# Mutating a nanobody against a FeoA-like domain

The target is a ferrous iron transporter FeoA-like domain-containing protein from Chromatiaceae.

Target sequence: MDQRVSNPVQLTELPAGTAAMVSQIAGGRELRRKLRGLGIRLGSRIRIEHRRGSGLVVSSGSVRVALGGGIVDKLLVTPVEPDPPEQH

Starting nanobody, numbered sequentially along the chain: QVQLVESGGRLVQTGGSLRLSCAASGDTSSIFNMGWFRQAPGKEREFVAAIDLGGGRKYYADSVAGRFTISRDNAKNTVALQMNSLKPEDTAIYYCAAEARVTGRGYDEYWGQGTQVTVSS

Co-folded model of the target and the binder:
Amino acid sequence: MDQRVSNPVQLTELPAGTAAMVSQIAGGRELRRKLRGLGIRLGSRIRIEHRRGSGLVVSSGSVRVALGGGIVDKLLVTPVEPDPPEQH
Amino acid sequence: QVQLVESGGRLVQTGGSLRLSCAASGDTSSIFNMGWFRQAPGKEREFVAAIDLGGGRKYYADSVAGRFTISRDNAKNTVALQMNSLKPEDTAIYYCAAEARVTGRGYDEYWGQGTQVTVSS
């Protein structure tokens, strides 16, 4: 029960330091291509490192990516269960 | 302006329990989450737990899941961290943190001064 998320949430709603899996990208093909070039796609596991202006700095594996406010508003995510094997 | 005041850090034995508390005061109306980070000597600060103040959703680092519980007092701007089954690896300064929305799309971060937790073997 507590391991289920009934709805995706906006990435910006998550506290800094938490991890989530990208569930939806609410934008067109150009945005998806841009994000894929940064290593972010549906199913990517990302962690919020800190906030920066209206945007966020996230990490995916060893890569840190700064996402502007217009982009972060288009990412819907599902918070990740706290048991990822390689994160620590 | 927001002030965070932590309390409850002390020395405990391995396997013991400890409860930390953090009270927020000042202009707290724009805070949308509160939580805990910790920093051990020679290590980077790491996320421990957080609670979303709107929906009450709780978040935990993998290293503490199942052992620590974050909670809030609905009548107060106070969050608590119940720490059970403590291990020497939990030894750190624990910092309370809060995030607030500012006018427009910006954010502010607030930090307490920290409380020392030491877990002896």

All structures and binding outcomes here are computed predictions, and none has been measured.

## Mutant 1

We start with the binder's asparagine 33 to glutamine and arginine 105 to glutamine, and the prediction is much weaker binding. In the starting design, our baseline, Asn33 in CDR1 rests against target Pro15, while Arg105 in CDR3 forms a salt bridge with target Asp73. Glutamine cannot supply that charge, but the mutant has no reliable placement, and either mutation could be responsible.

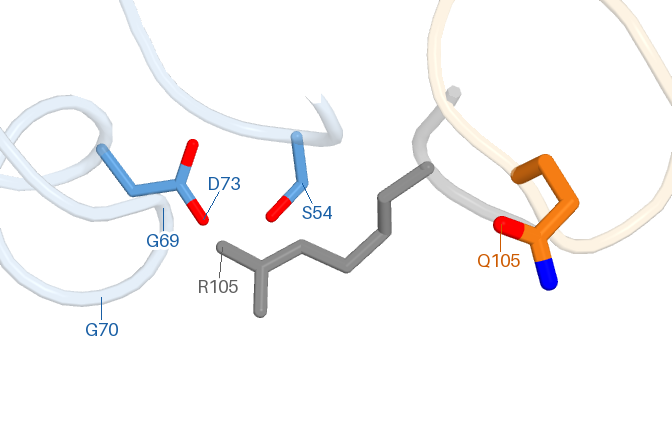
Arginine 105 to glutamine, overlaid on the baseline pose near target Ser54, Gly69 and Asp73, with the old side chain gray, the new one orange and target residues blue. In every panel, a dashed line is a polar contact in that particular model; the text follows the consensus of the predictions, so the two can differ.

## Mutant 2

With phenylalanine 32 to tyrosine, arginine 105 to glycine and glycine 106 to phenylalanine, the nanobody is expected to bind far less tightly. Phe32 normally lies against target Arg51, and Gly106 grazes target Gly53. A ring at 106 might crowd that loop, though the pose is too uncertain to tell.

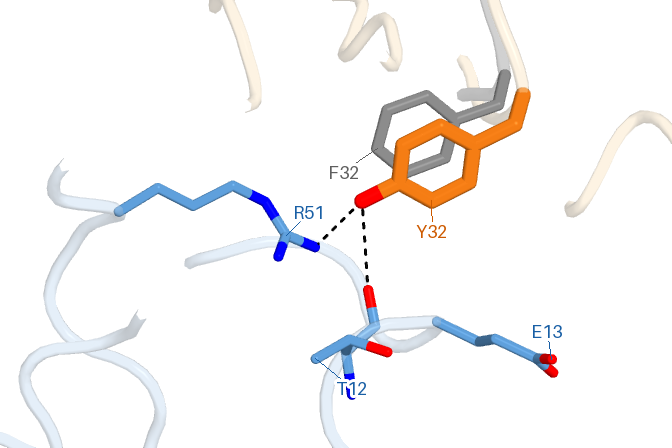
Phenylalanine 32 to tyrosine, with target Thr12, Glu13 and Arg51.

## Mutant 3

Arginine 57 to glycine, tyrosine 59 to threonine and glutamate 109 to proline are predicted to impair binding severely. In CDR2, Arg57 touches target Pro79 and Tyr59 covers target Leu14, Pro15, Thr18 and Pro79, whereas Glu109 in CDR3 only skims the target. No dependable complex emerges, perhaps because smaller residues leave that largely nonpolar patch bare.

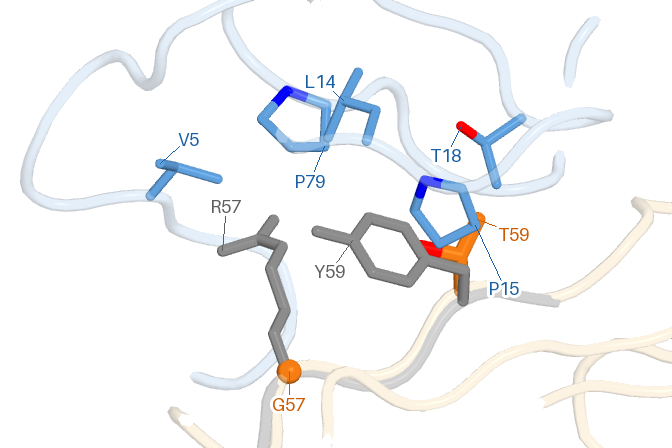
Tyrosine 59 to threonine and arginine 57 to glycine, overlaid on the baseline pose near target Pro15, Thr18 and Pro79.

## Mutant 4

What arginine 57 to valine, tyrosine 59 to tryptophan and glutamate 99 to glutamine do in the model is sharply reduce binding. Glu99 in CDR3 hydrogen-bonds to the target's Ala16 backbone and pairs with its Arg51. Glutamine gives up that charge pairing and tryptophan enlarges the ring at 59, but without a credible pose I cannot separate the effects.

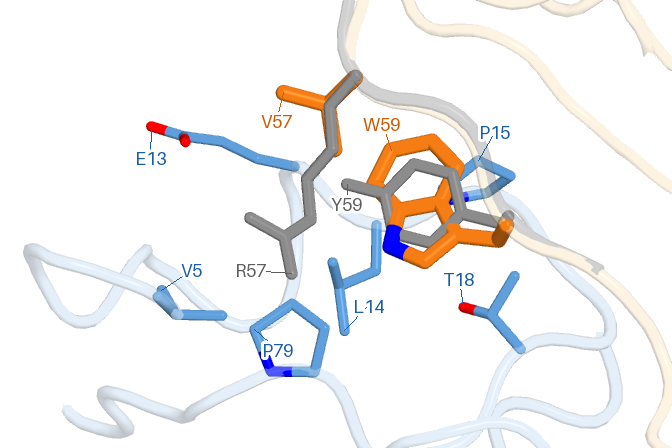
Tyrosine 59 to tryptophan and arginine 57 to valine, overlaid on the baseline pose near target Pro15, Thr18 and Pro79.

## Mutant 5

For glutamate 99 to lysine, arginine 105 to glutamine and glycine 106 to leucine, the model gives greatly impaired binding. The docking is unresolved. Lysine would bring a positive charge to where Glu99 meets target Arg51, so repulsion is one plausible contributor.

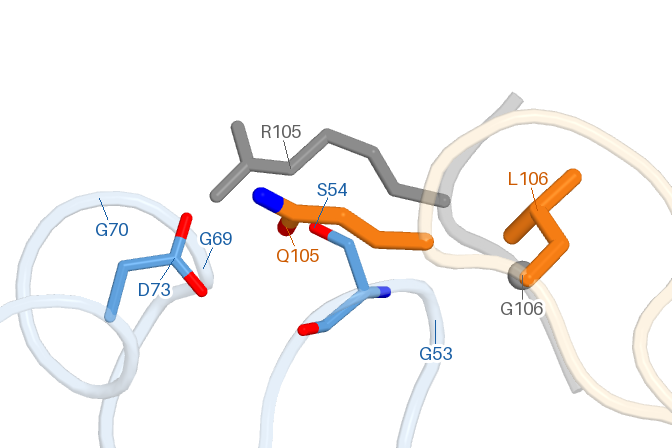
Arginine 105 to glutamine and glycine 106 to leucine, overlaid on the baseline pose near target Gly53, Ser54 and Asp73.

## Mutant 6

Next is tyrosine 59 to methionine, predicted to weaken binding greatly. This mutation alone leaves the complex poorly defined. Methionine is hydrophobic but flexible, so I infer that the patch around target Pro15 and Pro79 needs something more like tyrosine's flat, rigid ring.

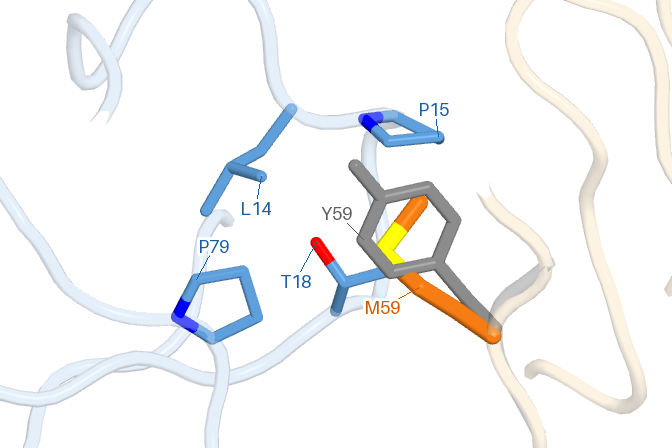
Tyrosine 59 to methionine, overlaid on the baseline pose near target Leu14, Pro15, Thr18 and Pro79.

## Mutant 7

The mutant carrying glycine 54 to asparagine and tyrosine 107 to isoleucine is expected to bind much less tightly. The binder's Gly54 in CDR2 has no persistent contact, while Tyr107 in CDR3 leans on target Arg51. Aromatic rings suit arginine's flat, charged end, so losing this one may matter, but there is no trustworthy pose to check.

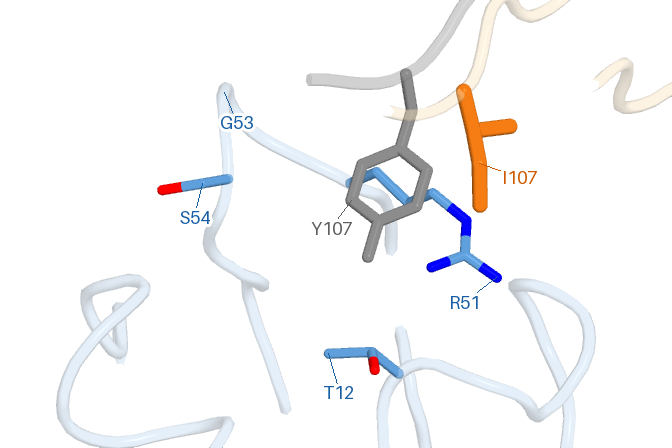
Tyrosine 107 to isoleucine, with target Thr12, Arg51, Gly53 and Ser54.

## Mutant 8

Aspartate 52 to asparagine is predicted to improve binding. Asp52 in CDR2 has no lasting contact, and Asn52 only brushes target Glu13, but removing a negative charge near that glutamate plausibly eases repulsion. Binder Asn33 gains a hydrogen bond to the Glu13 backbone and Arg57 gains one to target Ser6, although Tyr59 loses target Leu14. This becomes the baseline.

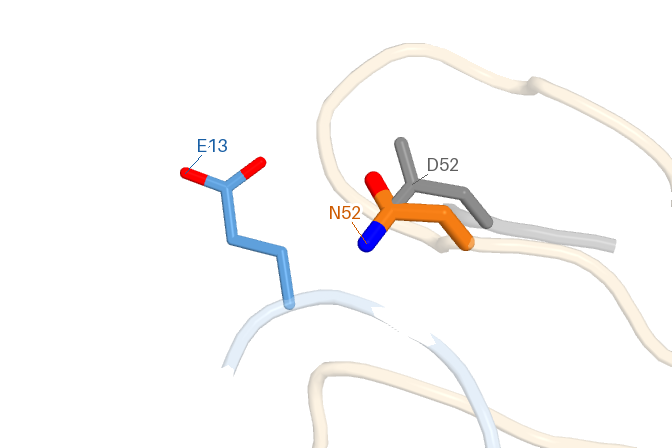
Aspartate 52 to asparagine, with target Glu13.

## Mutant 9

The computed effect of glycine 106 to proline and tyrosine 107 to serine is to reduce binding. In the new baseline, Tyr107 contacts target Thr12, Arg51 and Ser54 and makes a backbone hydrogen bond with target Gly53. Serine keeps only faint contact with Arg51 and Gly53. Pro106 settles against Gly53 and Tyr59 regains target Leu14, apparently without compensating.

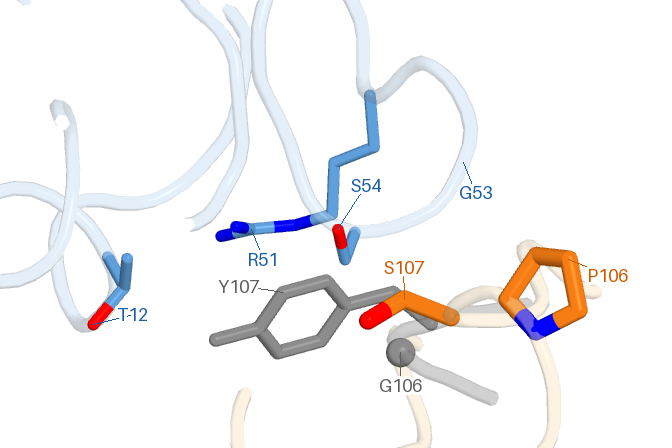
Tyrosine 107 to serine and glycine 106 to proline, with target Thr12, Arg51, Gly53 and Ser54.

## Mutant 10

Modelling tyrosine 59 to valine, glutamate 99 to aspartate and glycine 106 to isoleucine returns heavily impaired binding, with no convincing placement. Valine removes the ring over target Pro15, and aspartate may be too short to reach target Ala16 and Arg51. Bulk beside target Gly53 could also contribute.

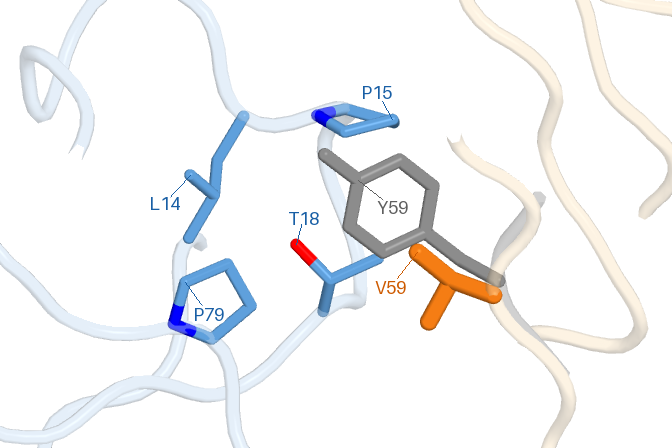
Tyrosine 59 to valine, overlaid on the baseline pose near target Leu14, Pro15, Thr18 and Pro79.

## Mutant 11

Now we take arginine 105 to glycine by itself, and the predicted call is essentially unchanged binding. In this baseline Arg105 no longer reaches target Asp73 and merely grazes target Ser54, so there seems little to lose. Glycine makes no stable contact, and Arg57 drops its hydrogen bond to target Ser6. The baseline stays.

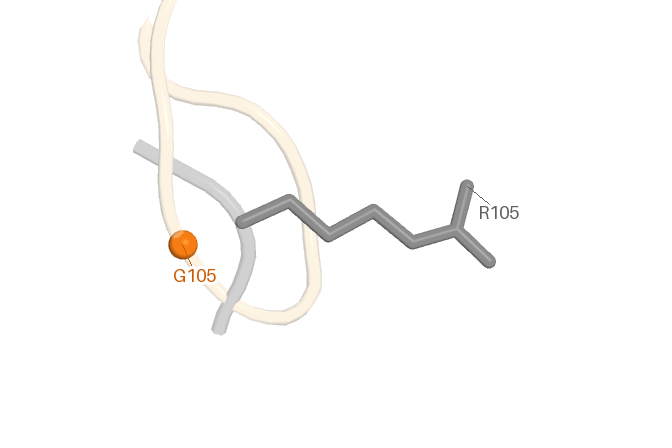
Arginine 105 to glycine, with no target residue near enough to draw.

## Mutant 12

Combining alanine 50 to proline, tyrosine 59 to lysine and tyrosine 107 to glycine is expected to make binding far weaker. Ala50 in CDR2 sits against target Pro15, and proline could distort its backbone. The rings facing target Pro15 and Arg51 also disappear, and the model cannot settle on a complex.

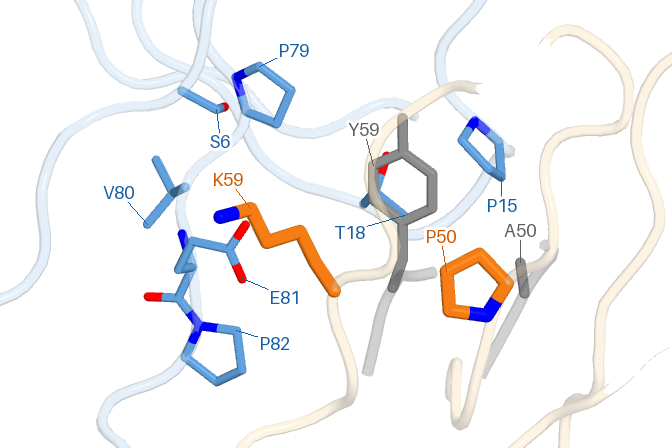
Tyrosine 59 to lysine and alanine 50 to proline, overlaid on the baseline pose near target Pro15, Thr18 and Pro79.

## Mutant 13

Asparagine 52 to arginine is computed to impair binding. Where asparagine only brushes target Glu13, arginine forms a salt bridge with it, yet framework Ala65 loses contact with target Pro82. Perhaps the long side chain shifts the nanobody, though the contacts do not fully explain the result.

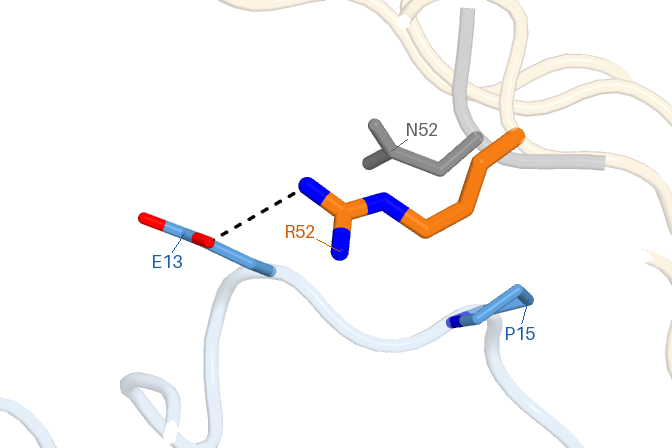
Asparagine 52 to arginine, with target Glu13 and Pro15.

## Mutant 14

What tyrosine 107 to asparagine does, by prediction, is greatly reduce binding. Asn107 keeps the contact with target Arg51 and the backbone bond to target Gly53, but loses target Thr12 and Ser54. Arg57 gains a hydrogen bond to the target's Asn7 backbone. Since this mutation stands alone, I infer that tyrosine's broad surface matters beyond its backbone bond.

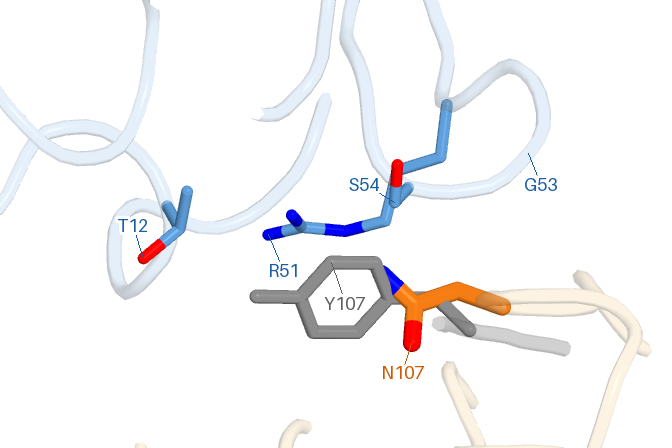
Tyrosine 107 to asparagine, with target Thr12, Arg51, Gly53 and Ser54.

## Mutant 15

For serine 30 to glycine, glycine 55 to lysine and glycine 106 to asparagine, the model gives improved binding. Position 30 in CDR1 stays out of contact. Lys55 in CDR2 makes a salt bridge with target Glu13, which the glycine did not reach. Asn106 turns a glancing contact into packing against target Gly53 and a hydrogen bond to the Ser54 backbone, while Arg57 loses its bond to target Ser6. Either new polar interaction could explain the gain, and all three mutations enter the baseline.

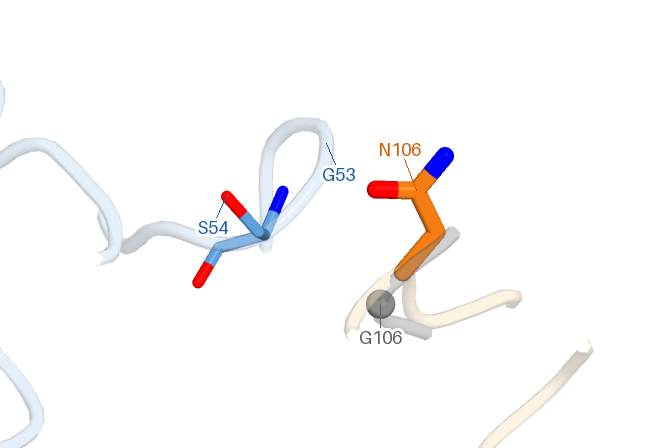
Glycine 106 to asparagine, with target Gly53 and Ser54.

## Mutant 16

Here we have valine 102 to threonine and arginine 105 to glycine, predicted to enhance binding. Neither residue at 102 in CDR3 holds a contact. Arg105, paired with target Asp73 again in this baseline, gives way to a glycine that just skims target Ser54. The contacts do not explain the gain, but that salt bridge looks dispensable. Both mutations carry forward.

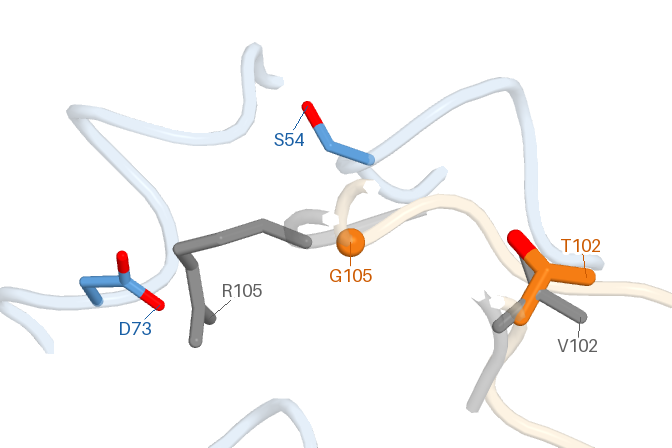
Arginine 105 to glycine and valine 102 to threonine, with target Ser54 and Asp73.

## Mutant 17

With arginine 57 to tyrosine, glycine 105 to serine and tyrosine 107 to glutamine, the nanobody is predicted to bind less tightly than the baseline. Tyr57 trades arginine's contacts with target Ser6, Pro79 and Glu81 for target Val5 and Val9. The Glu81 salt bridge goes, and binder Asp62 now lies near that like charge. Ser105 changes little. Gln107 adds hydrogen bonds to target Arg51 and the Gly53 and Ser54 backbone, while Asn106 loses its own to Ser54. The added bonds apparently cannot offset the losses.

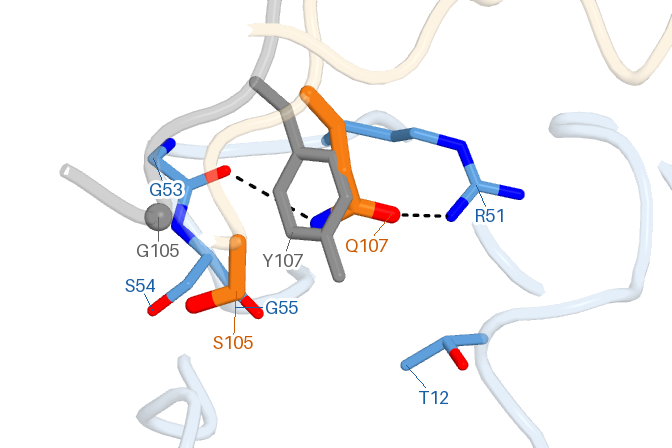
Tyrosine 107 to glutamine and glycine 105 to serine, with target Arg51, Gly53 and Ser54.

## Mutant 18

Asparagine 33 to tryptophan and arginine 57 to isoleucine are expected to impair binding severely. Tryptophan may be too large for Asn33's place against target Pro15 and the Glu13 backbone, and isoleucine cannot make Arg57's polar bonds to target Ser6 and Glu81. The pose is indeterminate, so neither can be singled out.

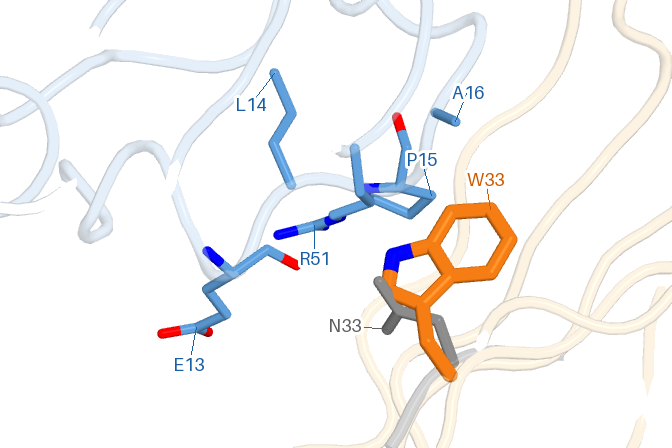
Asparagine 33 to tryptophan, overlaid on the baseline pose near target Glu13, Pro15 and Ala16.

## What the predictions favor

The best design is mutant 16, with a confidently modelled interface and far stronger predicted binding than the start. It carries Gly30, Asn52, Lys55, Thr102, Gly105 and Asn106.

Final sequence: QVQLVESGGRLVQTGGSLRLSCAASGDTSGIFNMGWFRQAPGKEREFVAAINLGKGRKYYADSVAGRFTISRDNAKNTVALQMNSLKPEDTAIYYCAAEARTTGGNYDEYWGQGTQVTVSS

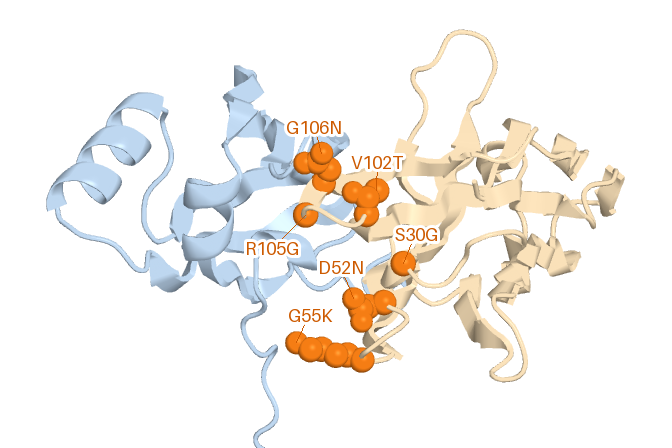
The final complex, with the target pale blue, the binder pale orange and side chains that differ from the start as orange spheres.

The predictions favor a binder that covers the target's Leu14, Pro15, Thr18 and Pro79 with Tyr59, supported by Phe47 and Ala50 alongside, and surrounds the target's Arg51 with aromatic Phe32 and Tyr107 and acidic Glu99 and Glu109. The two tyrosines have the clearest support, since each has a single substitution with a large predicted cost.

Near target Glu13, the models prefer neutral asparagine at 52 over aspartate or arginine. Lys55 pairing with Glu13, Asn33 bonding to its backbone, Arg57 pairing with target Glu81 and Asn106 bonding to the target's Ser54 backbone all look suitable, though none is tested alone. Position 105 needs no side chain.

The predictions argue against replacing either tyrosine and, less firmly, against altering Glu99 or putting bulky hydrophobic residues at 33 or 106. Extra salt bridges or hydrogen bonds do not reliably help when existing packing is lost.